Mutants of a minibinder against a Bacteroidota 8-oxo-dGTP diphosphatase

A tyrosine set among the aliphatic side chains of neighboring β-strands marks the site addressed here on the target, an 8-oxo-dGTP diphosphatase from Bacteroidota. The binder is a 63-residue minibinder with three helices. All structures and binding outcomes below are computed predictions, and none comes from an experiment.

Target sequence, possibly a single domain of the enzyme: MINVVCAIIVIDNKILVTQRSGNMQMPFKWEFPGGKLEANESEIDCVKREIKEEINIEIEIIQKLTNSVHSYPTFTINLIPFLAYYVSGNIQLLEHLRHRFLKIDELSQLDWADADISIVRQIQALTI

Starting binder sequence: NNEEETRASLTGKTATRKARRARREVRMLFKKLRRLQAEGEEEHAEEIQATRQMIIMLLFNQV

In silico complex, binder last:
Amino acid sequence: MINVVCAIIVIDNKILVTQRSGNMQMPFKWEFPGGKLEANESEIDCVKREIKEEINIEIEIIQKLTNSVHSYPTFTINLIPFLAYYVSGNIQLLEHLRHRFLKIDELSQLDWADADISIVRQIQALTI
Amino acid sequence: NNEEETRASLTGKTATRKARRARREVRMLFKKLRRLQAEGEEEHAEEIQATRQMIIMLLFNQV
Repeated sequence: MINVVCAIIVIDNKILVTQRSGNMQMPFKWEFPGGKLEANESEIDCVKREIKEEINIEIEIIQKLTNSVHSYPTFTINLIPFLAYYVSGNIQLLEHLRHRFLKIDELSQLDWADADISIVRQIQALTI
Repeated sequence: NNEEETRASLTGKTATRKARRARREVRMLFKKLRRLQAEGEEEHAEEIQATRQMIIMLLFNQV
């Protein structure tokens, strides 16, 4: 089982979402950006580091959401999601193919990675 | 998803007066949140969660 953190980054009432490159597993699927949790690293430090490394921005954490545990054919992911807000920086995609800023009601239009689907549903429930 | 959309969103040049006011309020609420967490997450759990909900409301209701 692979522990992966991700961030749901809010900027001006929209959410930053990213598309996996053609070189990644599950190529071209949309996801919340993040990365593998390291053994000596807290989940919050990990997600801030990964977002800085992959997207070149600073974030602050609002709250943790509910983990998504999903079994793909060759591995199981434990996806650890954090609701966050944008603090500073200029977006520069260092890993992903592209990004979008979407309102909550627009999220369902994307072809999401399977593990991210439950997180999309959690976000949509936040604003009932 | 192009550079223009990203630049406009991040520079604040397209931000409304309401959006700029909300950003200032969010900064103040985050200072409060961090203070409450430092004083005791369990002892202040109800106020911490109320503060988070206010932040969420402001972030998603900007125009």

In the starting model, target Tyr85 meets Val26 and Phe30 from the binder's second helix and Leu59 from its third. Target Ile62 lies against binder Phe30, Arg52, Ile55 and Ile56, while binder Phe60 covers target Val10, Ile15, Ile104 and Thr127. Polar links include a salt bridge from binder Arg34 to target Glu60 and a backbone hydrogen bond between binder Leu59 and target Asn13. All mutations are in the binder, and each mutant is made from, and compared with, the best design so far.

The first mutant, p.Asn1Gln, leaves predicted binding essentially unchanged. At the binder's amino terminus, Asn1 only grazes target His99, and glutamine, the same amide on a longer arm, finds no lasting partner. The binder also shifts its position on the target, without evident benefit. The starting design is retained.

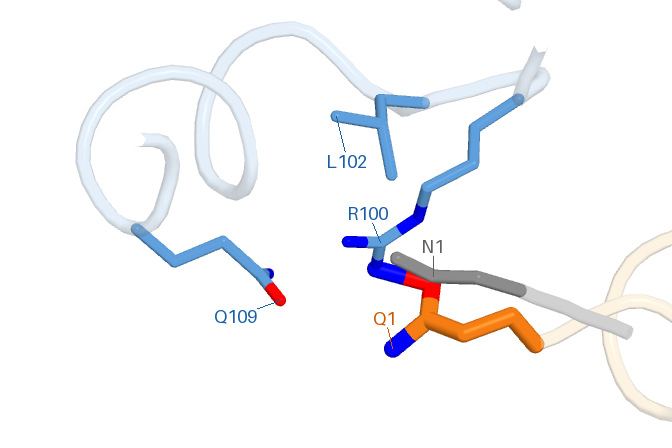
Close-up of p.Asn1Gln with the old binder laid onto the new pose, showing the old side chain in gray, the new in orange, and target Arg100, Leu102 and Gln109 in blue. The close-ups each come from a single predicted structure, whose polar contacts are dashed; the text counts only contacts that most of the models share.

The mutation p.Ser9Met gives a predicted gain. Serine at this position in the first helix makes no stable contact, whereas methionine reaches target Ile11, Lys14 and Phe101. The adjacent binder residue, Leu10, also comes to rest against Phe101. A long, flexible, nonpolar side chain probably helps by spanning the gap to these strand residues and burying surface that serine cannot reach. Met9 is carried forward.

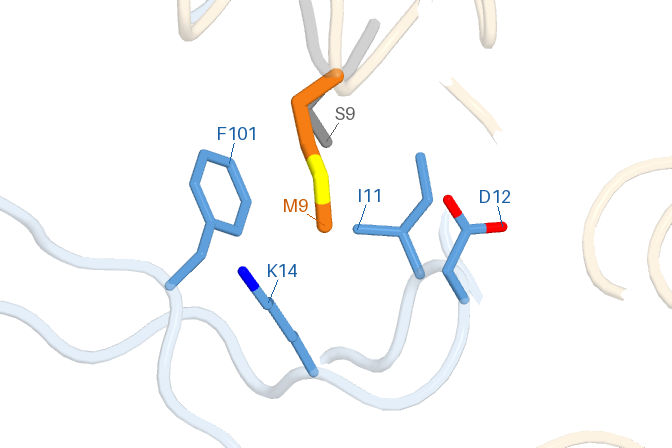
The site of p.Ser9Met, with target Ile11, Asp12, Lys14 and Phe101.

The double mutant carrying p.Leu10Ile and p.Asn61Phe is computed to be unfavorable. Binder Leu10 sits against target Tyr86, Ile91 and Phe101, and the β-branched isoleucine loses Phe101. In the binder's carboxy-terminal loop, Phe61 lies on target Thr127, where Asn61 only brushed target Asn13. Binder Asn2 gains a hydrogen bond to the backbone of target His99. The missing aromatic contact may matter, but the loss cannot be assigned to either mutation alone, and neither is kept.

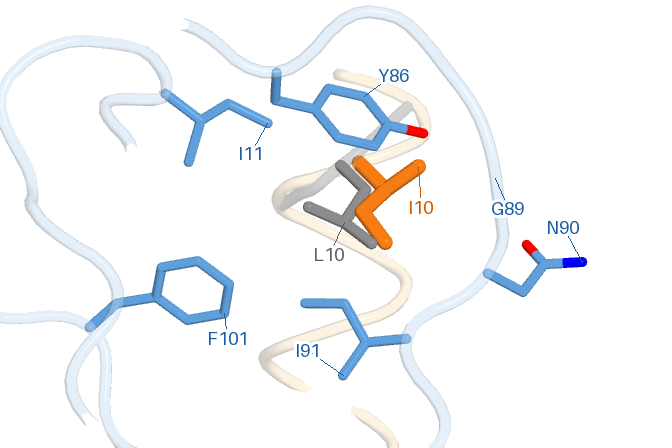
The p.Leu10Ile mutation, shown with target Ile11, Tyr86, Ile91 and Phe101.

With p.Leu10Phe, the result is a predicted loss. Phenylalanine preserves the contacts of leucine with target Tyr86, Ile91 and Phe101 and adds Ile11, and the hydrogen bond from binder Asn2 to target His99 appears again. The contacts therefore do not explain the outcome, although a flat, rigid ring may fit this patch less comfortably than leucine. The binder keeps Leu10.

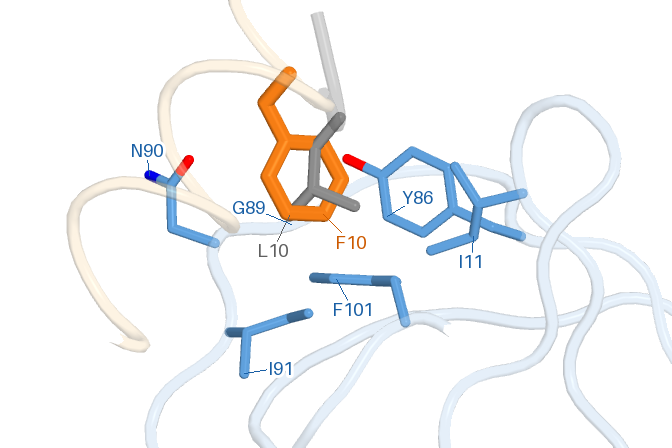
A view of p.Leu10Phe among target Ile11, Tyr86, Ile91 and Phe101.

In the second helix, p.Val26Ile is computed to be neutral. Valine and isoleucine are both β-branched and nonpolar, and both lean on target Tyr85. The extra carbon finds no additional partner, suggesting that valine already supplies what this contact needs. Val26 stays in the binder.

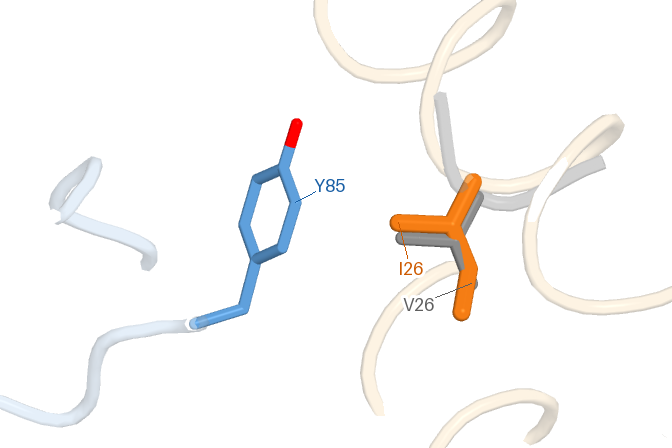
The p.Val26Ile mutation beside target Tyr85.

The mutant p.Ile55Tyr shows a large predicted loss. Ile55, in the binder's third helix, makes an aliphatic contact with target Ile62. With tyrosine there, the binder can no longer be placed reliably on the target, so no new contacts can be described. A plausible reading is that a bulky ring with a polar tip cannot be accommodated where helix meets strand. The mutation is dropped.

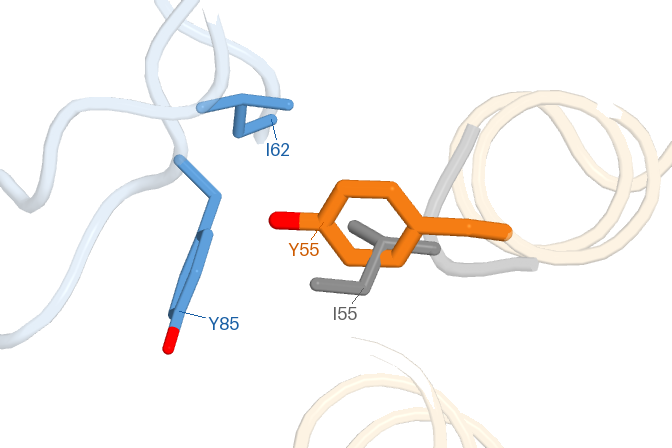
Close-up of p.Ile55Tyr, with target Ile62 and Tyr85.

One helical turn along, p.Leu59Lys is computed to be strongly unfavorable. In the best design so far, binder Leu59 rests on target Val10, though it lacks the contacts with target Tyr85 and Asn13 seen at the start. The lysine mutant yields no trustworthy arrangement of the complex. The cost of bringing a long, charged side chain into a nonpolar area is a likely cause, and lysine is not adopted.

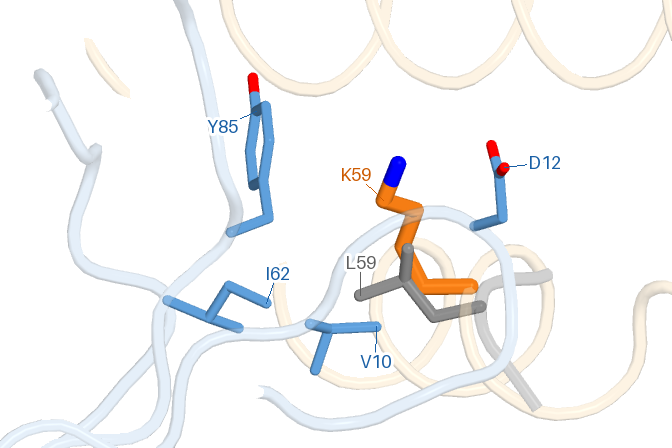
The site of p.Leu59Lys, with target Val10, Asp12, Ile62 and Tyr85.

At the same position, p.Leu59Ala produces a large predicted gain. Alanine keeps the contact of leucine with target Val10 and recovers both the packing against target Tyr85 and the backbone hydrogen bond to target Asn13. Binder Asn61 also settles against Asn13, while the first helix gives up contacts from Thr6 to target Phe101 and from Met9 to target Ile11. A methyl group seems to let the third helix approach closely enough for the backbones to pair, which the longer leucine and lysine would make harder. Ala59 joins Met9 in the best design so far.

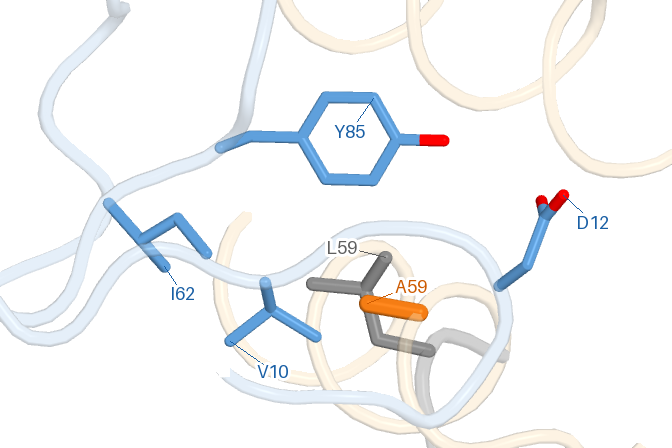
The site of p.Leu59Ala, with target Val10, Asp12, Ile62 and Tyr85.

A predicted loss follows from p.Leu10Met. Methionine touches target Tyr86, Ile91 and Phe101, just as leucine does. Elsewhere, binder Glu5 picks up target Phe101, and target Ile11 regains binder Met9 but loses binder Arg23. These exchanges offer no clear explanation; perhaps the unbranched, more mobile chain fills the patch less snugly. The mutant is set aside.

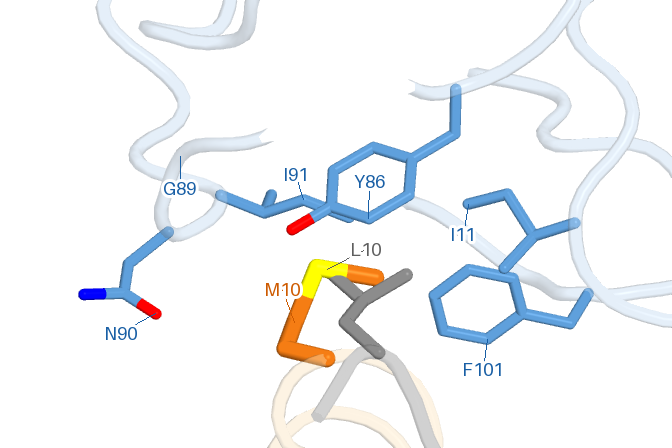
The p.Leu10Met mutation, shown with target Ile11, Tyr86, Ile91 and Phe101.

Near the binder's carboxy terminus, p.Gln62Leu makes no appreciable difference to predicted binding. Glutamine in this loop skims target Thr127, and leucine skims the neighboring Leu126 instead. Neither is well engaged, so the added hydrophobic surface probably remains mostly exposed to water. The binder retains Gln62.

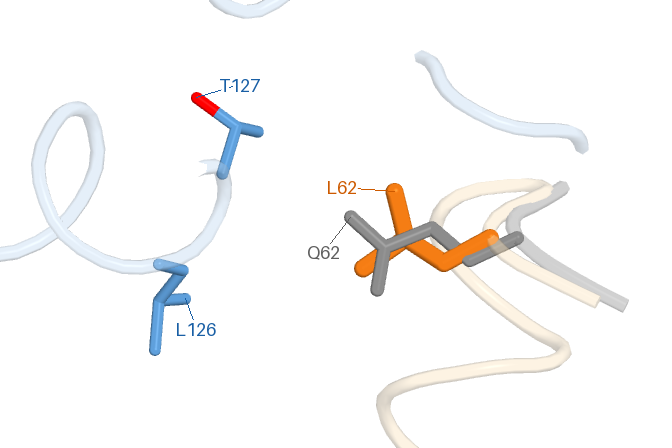
A view of p.Gln62Leu near target Leu126 and Thr127.

At the start of the first helix, p.Asn2Ser has a neutral computed effect. Binder Asn2 has only a marginal contact with target His99 in the best design so far, and the shorter serine has no persistent contact at all. There appears to be little to lose here, and the mutation is not taken further.

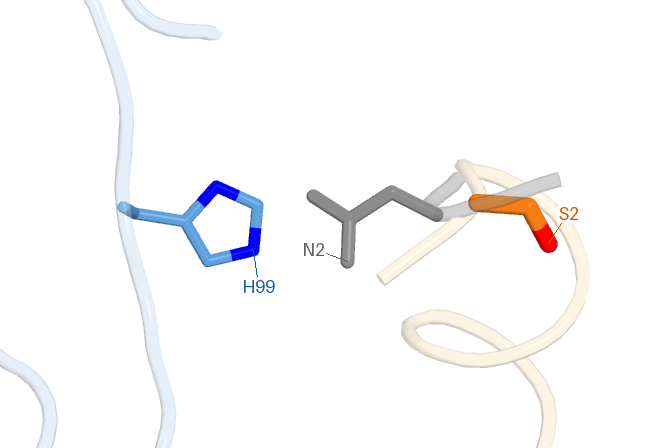
The p.Asn2Ser mutation, with target His99.

Together, p.Ala19Gln and p.Asn61Gly are computed to be favorable. In the second helix, Ala19 scarcely reaches target Asp12, whereas the longer glutamine lies against it. In the terminal loop, glycine reduces the packing of Asn61 on target Asn13 to a light touch. The first helix also engages more fully, with Asn2 hydrogen bonding to the backbone of target His99 and Thr6 meeting target His99 and Phe101. A polar amide may suit the acidic target loop, and glycine may ease the turn out of the third helix, but their contributions cannot be separated. Both mutations are carried forward.

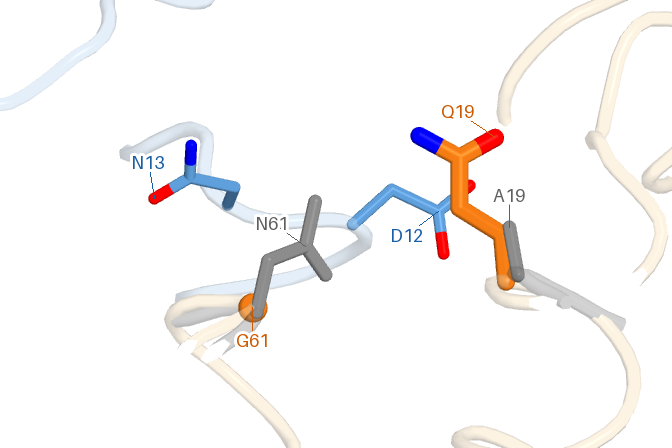
Close-up of p.Ala19Gln and p.Asn61Gly, with target Asp12 and Asn13.

Introducing p.Leu33Pro brings a predicted loss. Binder Leu33 makes only glancing contact with target Ile61, and proline makes none that holds. So small a contact is unlikely to account for the result. More probably the second helix is disturbed, since proline lacks the amide hydrogen needed for helical hydrogen bonding and here sits close to the binder's interface residues Phe30 and Arg34. Leucine is kept.

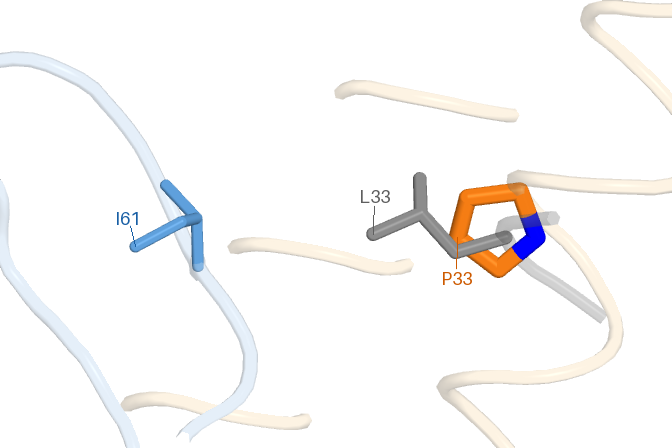
The site of p.Leu33Pro, with target Ile61.

Predicted binding holds about level with p.Arg52Lys. Arg52, in the binder's third helix, lies along target Ile62 and donates a hydrogen bond to its backbone. Lysine keeps the packing and the positive charge but not the hydrogen bond, which suggests that this bond adds little. The best design so far continues with arginine.

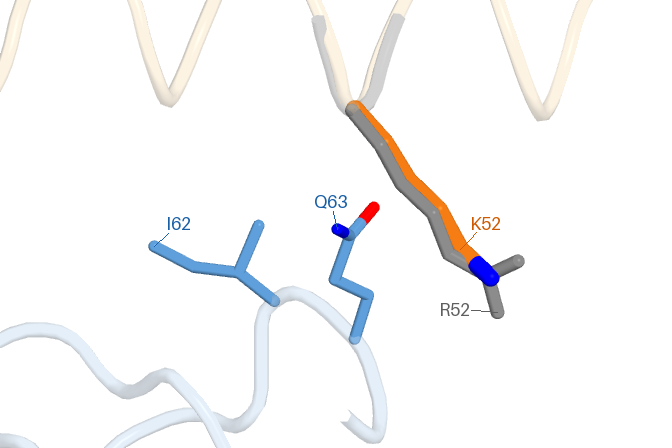
The p.Arg52Lys mutation beside target Ile62 and Gln63.

Made again in the binder that now contains Gln19 and Gly61, p.Leu10Met is computed to be unfavorable. Target Tyr86, Ile91 and Phe101 remain the partners of either side chain, and binder Met9 adds a contact with target Ile11. The contacts again fail to account for the loss, but its recurrence in a second background points to a preference for the shape of leucine. Methionine is not retained at position 10.

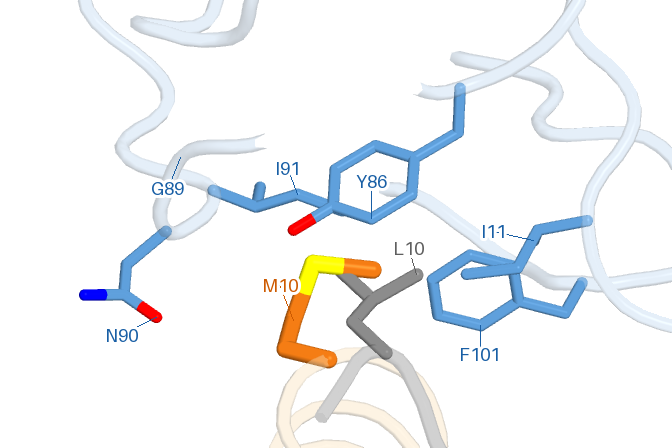
A view of p.Leu10Met among target Ile11, Tyr86, Ile91 and Phe101.

The mutant p.Phe30Leu shows neither a predicted gain nor a loss. From the second helix, phenylalanine spans target Glu60, Ile61, Ile62 and Tyr85, while the smaller leucine reaches only Glu60 and Tyr85. Meanwhile, binder Arg34 forms a hydrogen bond to the backbone of target Ile61, and binder Arg52 contacts target Gln63. These additions may offset the reduced coverage. Phe30 remains in place.

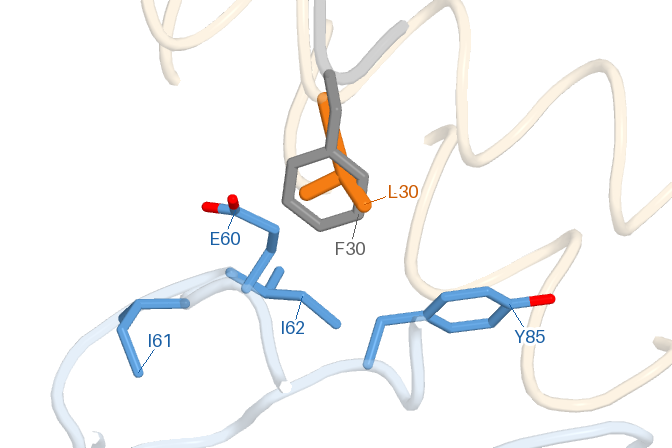
Close-up of p.Phe30Leu, with target Glu60, Ile61, Ile62 and Tyr85.

For p.Leu10Trp, the outcome is a predicted loss. The indole keeps the partners of leucine, target Tyr86, Ile91 and Phe101, and extends to target Ile9, Ile11 and Leu16, while binder Met9 gains target Lys14. However, binder Asn2 loses its hydrogen bond to target His99, and binder Thr6 parts from target Ile91. The large ring may unsettle the first helix, consistent with fit mattering more than reach for every replacement at this position. Leu10 is kept.

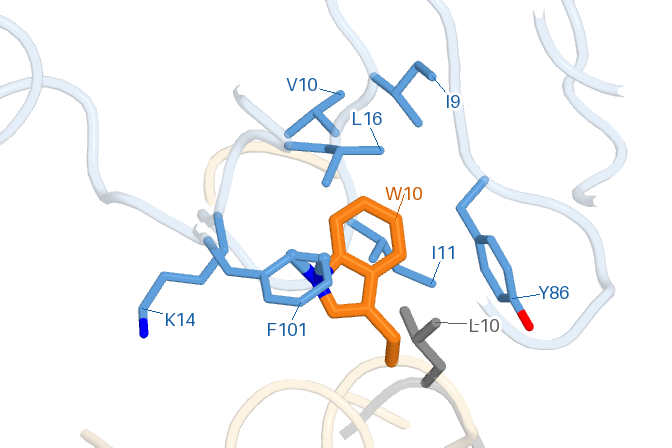
The p.Leu10Trp mutation, shown with target Ile9, Ile11, Leu16, Tyr86 and Phe101.

The best design overall combines p.Ser9Met, p.Ala19Gln, p.Leu59Ala and p.Asn61Gly. It represents a large predicted gain over the starting binder, and its interface is modelled with confidence.

Final binder sequence: NNEEETRAMLTGKTATRKQRRARREVRMLFKKLRRLQAEGEEEHAEEIQATRQMIIMLAFGQV

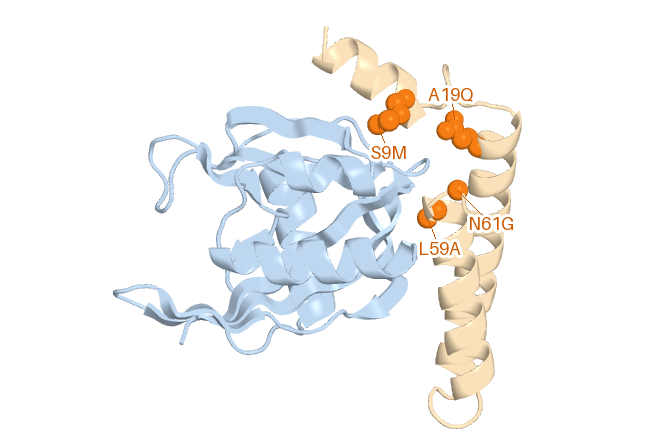
The whole final complex, with the target in pale blue, the binder in pale orange and the side chains that differ from the start as orange spheres.

The predictions favor a binder that lays closely fitted nonpolar side chains across the target's strands. In the third helix, this means a small residue, alanine, at position 59, against target Val10 and Tyr85 and with its backbone bonded to target Asn13. Beside it, the binder's aliphatic Ile55 and Ile56 cover target Ile62, and its aromatic Phe60 covers target Val10, Ile15, Leu83 and Ile104, although positions 56 and 60 are not varied here. In the first helix, the predictions favor methionine over serine at position 9, near target Phe101, and leucine at position 10, against target Tyr86, Ile91 and Phe101.

The second helix appears more tolerant, accepting valine or isoleucine at position 26 and phenylalanine or leucine at position 30 against target Tyr85. Long polar side chains complete the modelled interface. Binder Arg23 and Arg34, both untested, form salt bridges with target Asp12 and Glu60, respectively; position 52 takes arginine or lysine; and binder Gln19, on target Asp12, is favored in combination with Gly61. Mutations at the outermost binder positions 1, 2 and 62 have little computed effect. The predictions weigh most heavily against tyrosine at position 55 and lysine at position 59, and they also disfavor proline at position 33 and methionine or an aromatic ring at position 10, even when the ring touches more of the target.